Mutational analysis of a nanobody against a Prevotellaceae lipoprotein

A glutamate on a β-strand, contacted by two binder loops at once, marked the site on the target, a Prevotellaceae lipoprotein. The binder was a 124-residue nanobody (VHH). All structures and binding outcomes were computed, and none came from experiment.

Target sequence: MKKLLMILTCCMTLALTACHQDNDDYITLATIQLDGGSDVTIERVQAMAHITNLNTKHVVSTADFTGDQVQIELLRGAYQVSIEGVLSYTDQTGNKHIRSFRAVSDYVELVGTGTSKATINIIYLD

Starting nanobody: QVQLQESGGGLVQPGGSLRLSCAASGRTFNKFTMGWFRQAPGKGREFVASISKDGDNTDYTDSVKGRFTISRDNAKNTMYLQMNNLKPEDTATYYCARPKLGSTIRKPENYEHWGQGTQVTVSS

Co-folded model of the target and the binder:
């Protein structure tokens, strides 16, 4: 009886340790993508993104856009995203435009266990 | 502590194939995005490919798209780079690394825990 109880306690302890390690999924690869609307192909972005964790208030800032998006390793959570700068796009008729813009969302959830995606609408400033 | 070790490099002819491995120690491999970089003599490290922690998002530099495939096996704590149709321009030391939290994934300065590197030489 005492040996069986010790074996059972050991198994319970190992199971609890494994569960804690398995449940520690707090990082996501976030894609933050600009949306210029239909028939707009965003080609280049020169802008600064400020990505604020709404719980910790930590701000990450980056200008490392690839095309219309940036990929960044973040804690899973809720964020405010603010992007401002200049972009270029080609319209439906093939004409190229260079425009000042802002894209802001006061609340996005970046909570995917592997990856997360947020799409932020563009407002042109010019 | 995280330690990374690359293997699988070698000398190949143009058009040949190699499979690189990046073995990770420690229990945190499956919690992070991982990346492959390469460095040719006299040049800085350049981004080659990245893979999300679950393997469901991959990214490649333009010069390797369609020829290289990144993958990972989290049960073995190992990331792979399958390199097909190799060209002399692919000659470099290949490194694996892990991005810093709060960092973008294409810049080498945003990465940490670099492996020691494995040499790939493509020569006719």
């Amino acid at each position: 009886m005492k040996k069986l109880l010790m074996i059972l306690t050991c198994c319970m302890t190992l199971a609890l340790t494994a569960c804690h390690q398995d449940n520690d999924d707090y990082i996501t690869l976030a894609t933050i993508q600009l949306d210029g609307g239909s028939d707009v192909t965003i080609e280049r972005v020169q802008a600064m993104a400020h990505i604020t964790n709404l719980n910790t208030k930590h701000v990450v800032s980056t200008a490392d856009f690839t095309g219309d998006q940036v990929q960044i390793e973040l804690l899973r959570g809720a964020y405010q995203v603010s992007i401002e700068g200049v972009l270029s796009y080609t319209d439906q008729t093939g004409n190229k435009h260079i425009r000042s813009f802002r894209a802001v969302s006061d609340y996005v959830e970046l909570v995917g266990t592997g990856t997360s995606k947020a799409t932020i609408n563009i407002i042109y400033l010019d | 502590q995280v330690q990374l070790q690359e293997s699988g490099g070698g000398l190949v002819q143009p058009g040949g194939s190699l499979r690189l491995s990046c073995a990770a120690s420690g229990r945190t491999f499956n919690k992070f995005t991982m990346g492959w970089f390469r460095q040719a003599p006299g040049k800085g490290r350049e981004f080659v490919a990245s893979i999300s922690k679950d393997g469901d998002n991959t990214d490649y530099t333009d010069s390797v798209k369609g020829r290289f495939t990144i993958s990972r096996d989290n049960a073995k704590n190992t990331m792979y780079l399958q390199m097909n149709n190799l060209k002399p321009e692919d000659t470099a030391t290949y490194y694996c690394a892990r991005p810093k939290l709060g960092s973008t994934i294409r810049k080498p300065e945003n990465y940490e825990h670099w492996g020691q590197g494995t040499q790939v030489t493509v020569s006719s």

Residues were numbered sequentially along each chain, not by an antibody scheme. In the starting model, target E73 formed hydrogen bonds with binder T33 in CDR1 and with the backbone of G102 and S103 in CDR3. Binder L101 and I105 covered neighbouring hydrophobic residues, K107 paired with target D64, and CDR2 reached target T113 to T115. Each variant was compared with the parent sequence, the best design at that point.

(1) The binder carrying D54Q+N110Y was predicted to underperform the parent sequence. In CDR2, D54 had only grazed target T113 and G114, whereas Q54 rested against G114. CDR3 position 110 remained marginal to target D64. New contacts also formed with target T115 and T66, so the contacts did not explain the loss.

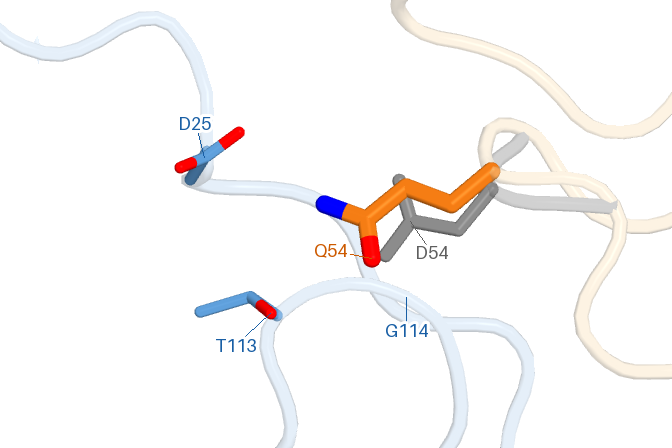
D54Q near target D25, T113 and G114, with the old side chain gray, the new one orange and target residues blue. Throughout, dashed lines are the polar contacts of just the one model drawn; a bond that most other predictions lack is treated as absent in the text.

(2) The computed outcome of D54Q+I105N was strongly negative for binding. Binder I105 had lain against target L29 and Q71, and the variant could not be placed reliably. Because D54Q had allowed a defined complex in variant 1, the short, polar asparagine was the likelier cause, although it was not tested alone.

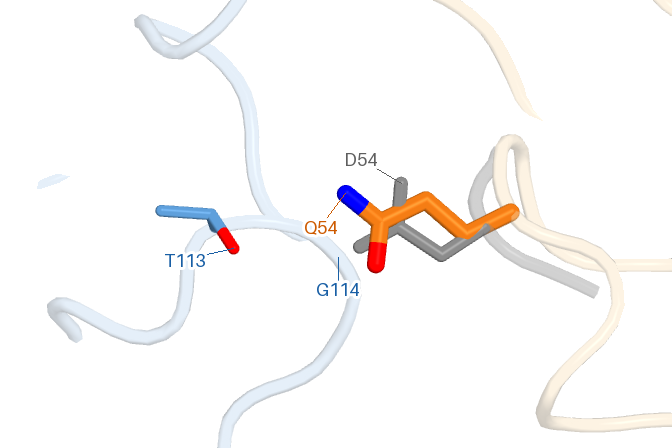
D54Q near target T113 and G114.

(3) K53P+G102L was predicted to leave the nanobody a far poorer binder. CDR2 residue K53 had hydrogen-bonded to the backbone of target I27 and T113, and G102 to that of E73. No dependable complex emerged. Proline cannot donate those bonds, and leucine may have crowded the closely paired backbones, but the two effects were not separated.

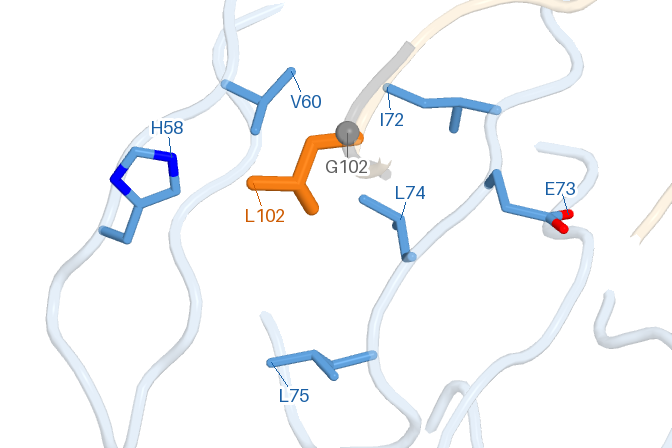
G102L overlaid on the parent pose, near target V60 and I72 to L75.

(4) In short, the prediction for K31Y+L101F was far worse. CDR1 residue K31 had touched target D24, while L101 had nestled among I27, E73, L74 and L75. Both mutations introduced bulky rings, and the variant had no well-defined binding mode from which to read new contacts.

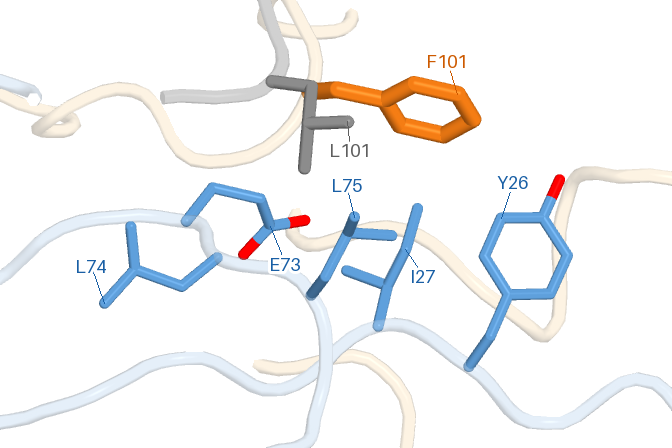
L101F overlaid on the parent pose, near target Y26, I27 and E73 to L75.

(5) Against the parent sequence, D54T+G102T lost heavily on predicted affinity. Its position on the target was uncertain. Binder D54 had contributed little contact, whereas G102 had paired with the backbone of target E73. Together with variant 3, this suggested little room for a side chain at 102, although neither variant isolated that position.

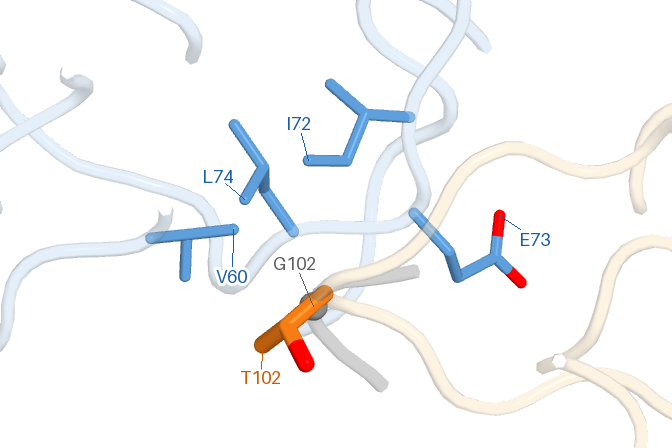
G102T overlaid on the parent pose, near target V60 and I72 to L74.

(6) The binder carrying L101F alone fell far short of the parent sequence in modelled binding. No reliable complex was obtained, so this mutation was sufficient to account for variant 4. The space among target I27, E73, L74 and L75 probably accommodated leucine but not a larger, rigid ring.

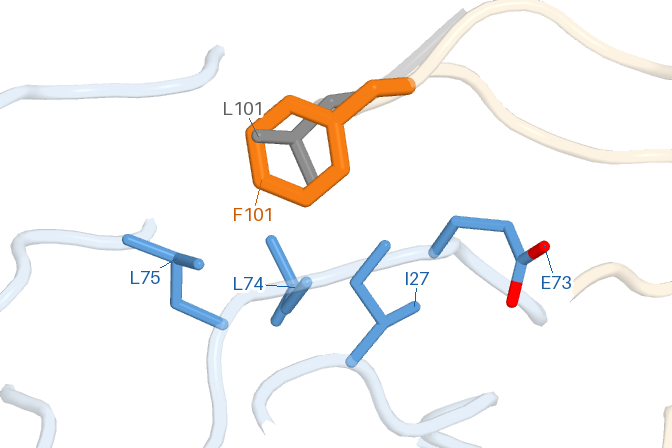
L101F near target I27, E73, L74 and L75.

(7) For T104Y+I105H, the computed effect on binding was sharply negative. In CDR3, T104 had sat against target T62 and hydrogen-bonded to D64, while I105 had covered L29 and Q71. The variant found no convincing placement. Two adjacent rings may have fitted poorly along the target strand, but neither could be blamed individually.

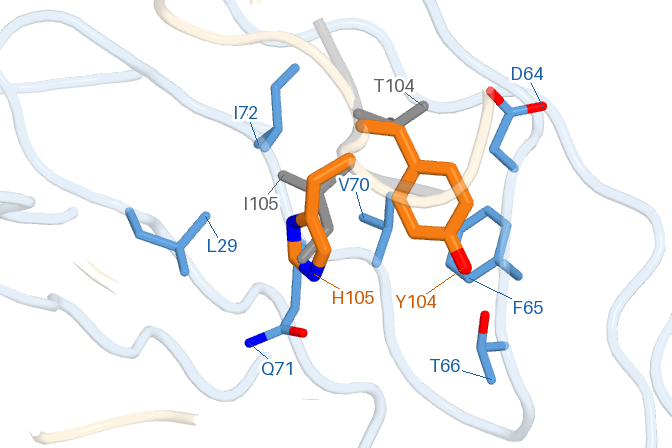
T104Y+I105H overlaid on the parent pose, near target L29, D64, V70 and Q71.

(8) F32R+S103K was predicted to make the nanobody a better binder. In CDR1, F32 had contacted target I27; R32 kept that contact and added salt bridges to D24 and E73. Binder R98 also paired with D24. However, K103 lacked the backbone bond that serine had made to E73, and binder K53 lost its bond to I27. Charge complementarity plausibly outweighed these losses, although neither mutation was isolated. Both were carried forward.

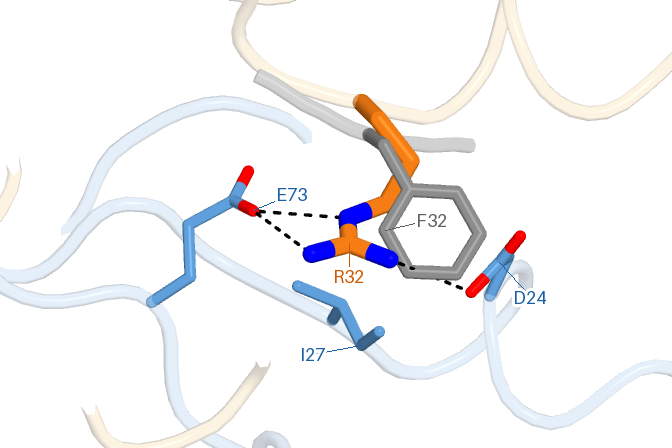
F32R near target D24, I27 and E73.

(9) S52G+K107D lost by a wide margin on predicted affinity. CDR2 position 52 made only glancing contact with target L29 before and after. In CDR3, the salt bridge from K107 to target D64 gave way to two neighbouring negative charges. Repulsion was the likely cause, though glycine may also have loosened CDR2.

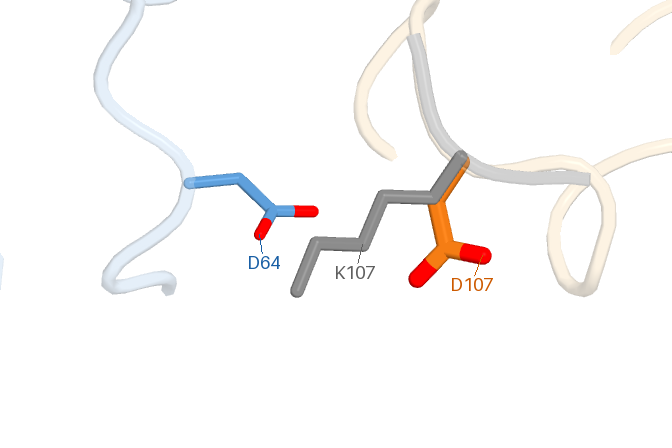
K107D near target D64.

(10) The binder carrying K53R outperformed the parent sequence in predicted binding. Arginine retained lysine's contacts with target G114 and the T113 backbone, and added packing and another hydrogen bond at T113, despite remaining near the positive R76. Its broader hydrogen-bonding group may have suited this loop. At target E73, binder K103 regained a backbone bond while T33 lost one. K53R was retained.

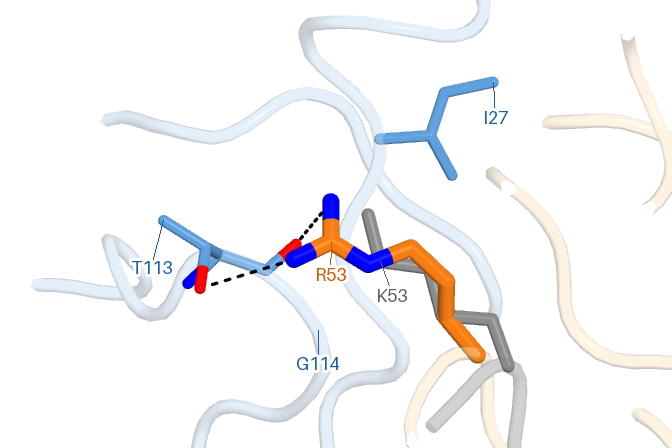
K53R near target I27, T113 and G114.

(11) The computed outcome of K31H+K100N was negative for binding. The salt bridge from binder K31 to target D25 became a hydrogen bond, and CDR3 position 100 lost its faint contact with E73. Binder R53 also gave up a bond to T113. Removing two positive charges beside an acidic surface probably weakened attraction.

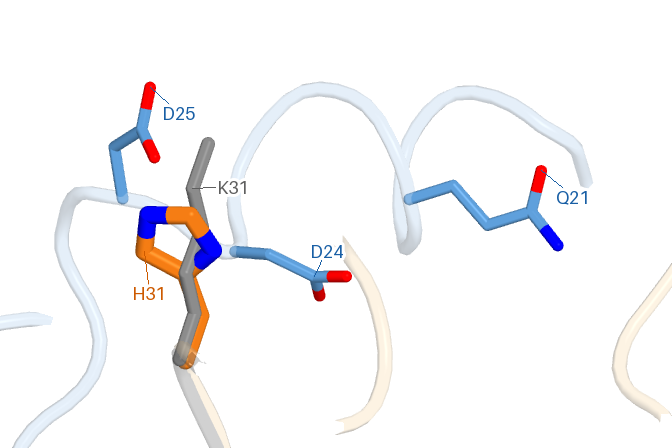
K31H near target Q21, D24 and D25.

(12) L101Q+I105R was predicted to leave binding about unchanged, and the parent sequence was kept. Binder Q101 still touched target I27 and L75 but not L74. R105 lost contact with L29 and the backbone pairing with Q71, yet still lay against Q71 and hydrogen-bonded to it. Flexible polar side chains thus appeared tolerable at both positions, at least together.

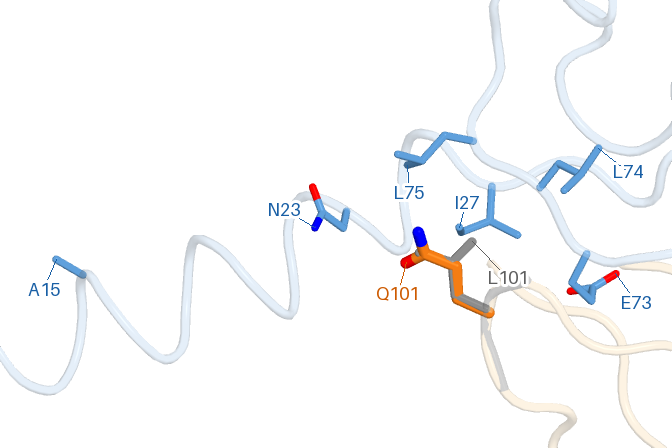
L101Q near target I27 and E73 to L75.

(13) In a word, the prediction for D56S+P99L was better. In CDR2, S56 lost the aspartate's hydrogen bond to target T115, while L99 in CDR3 leaned on E73 as proline had. Elsewhere, binder T33 recovered its backbone bond to E73, S52 settled against L29, and R53 moved its bonds from T113 to the D24 backbone. The gain may therefore have come from loop rearrangement. Both mutations were carried forward.

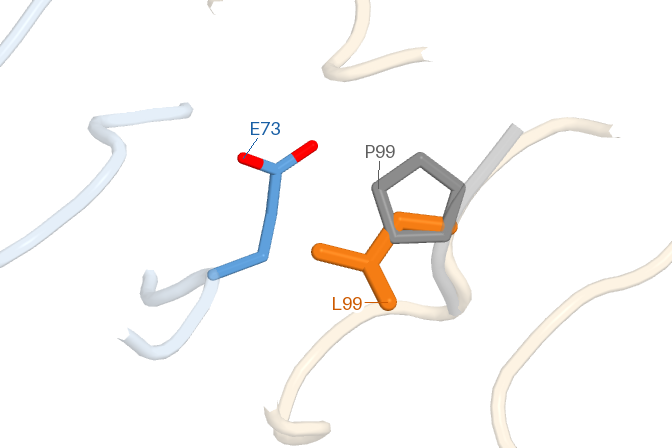
P99L near target E73.

(14) R32T+S56E roughly tied with the parent sequence on predicted affinity and was not adopted. Binder T32 still touched target D24 but lost I27 and both salt bridges, while position 56 stayed peripheral to T115. The contacts did not explain the tie, which cautioned against crediting variant 8 to the R32 salt bridges alone.

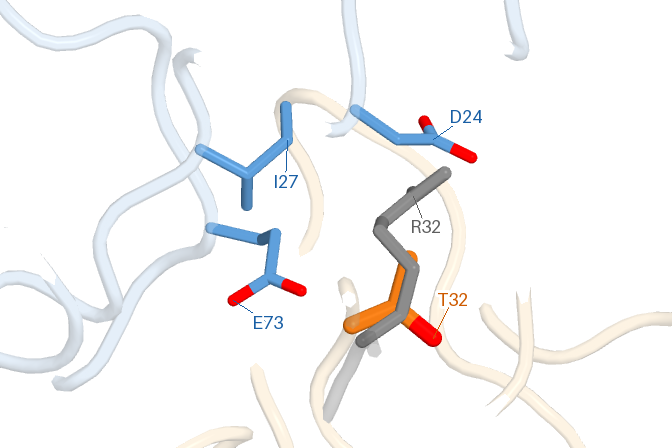
R32T near target D24, I27 and E73.

(15) The binder carrying N110R was predicted to bind less well than the parent sequence. Arginine turned a marginal contact with target D64 into a salt bridge, while binder R32 lost contact with I27. Since binder K107 already paired with D64, a second positive charge may have added little and disturbed CDR3.

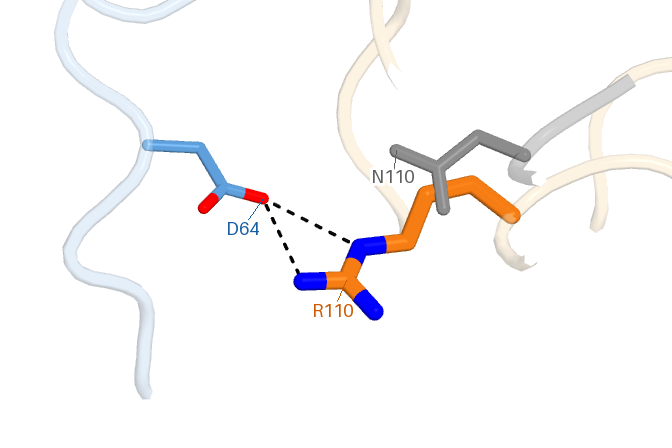
N110R near target D64.

(16) The computed outcome of D59E was essentially flat, and the parent sequence stood. In CDR2, D59 had scarcely reached target Q71, whereas the longer glutamate touched it and formed a hydrogen bond. Binder R106 also bonded to T66. These polar contacts may only have repaid the cost of displacing water.

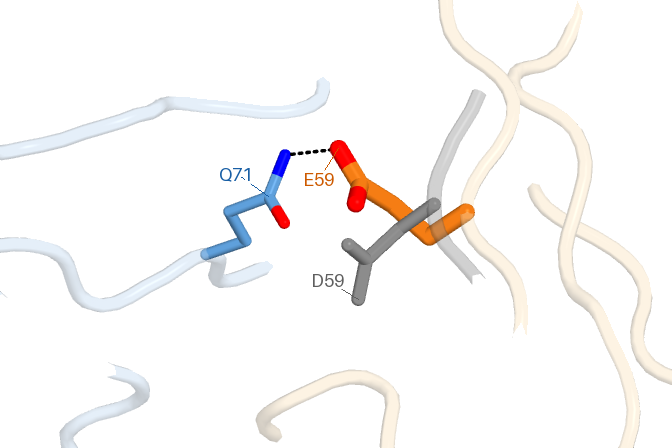
D59E near target Q71.

The best design carried F32R+K53R+D56S+P99L+S103K. It was predicted to bind far better than the starting nanobody, with a confidently modelled interface.

Final nanobody: QVQLQESGGGLVQPGGSLRLSCAASGRTFNKRTMGWFRQAPGKGREFVASISRDGSNTDYTDSVKGRFTISRDNAKNTMYLQMNNLKPEDTATYYCARLKLGKTIRKPENYEHWGQGTQVTVSS

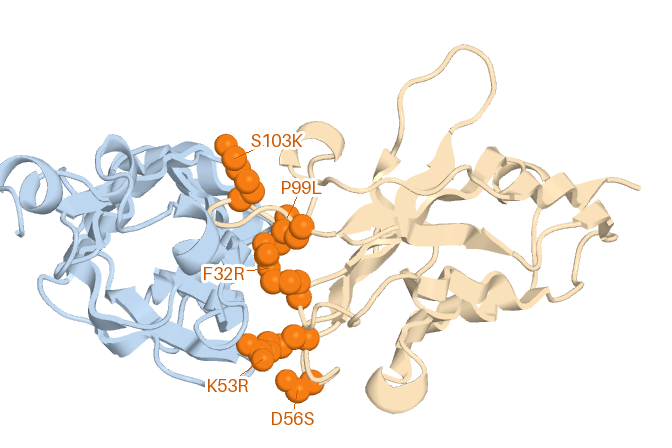
The final complex, with the target pale blue, the binder pale orange and side chains that differ from the start as orange spheres.

Overall, the predictions favored a CDR3 that paired its backbone with the target strand, through binder positions 102 and 103 at E73 and position 105 at Q71, supported by T33. The preferred side chains were glycine at 102, leucine at 101 against target I27 and L75, and isoleucine at 105 against L29, although Q101 with R105 was tolerated. Target D64 was well served by binder T104 and a positive charge at 107. Arginine was favored over lysine at 53, and basic residues near target D24, D25 and E73 generally accompanied better predictions, though R32 appeared replaceable.

The predictions disfavored phenylalanine at binder position 101 and arginine at 110. On the weaker evidence of paired mutations, they also disfavored side chains at 102, proline at 53, rings at 104 and 105, asparagine at 105 and an acidic residue at 107. An added hydrogen bond or salt bridge did not by itself ensure better predicted binding.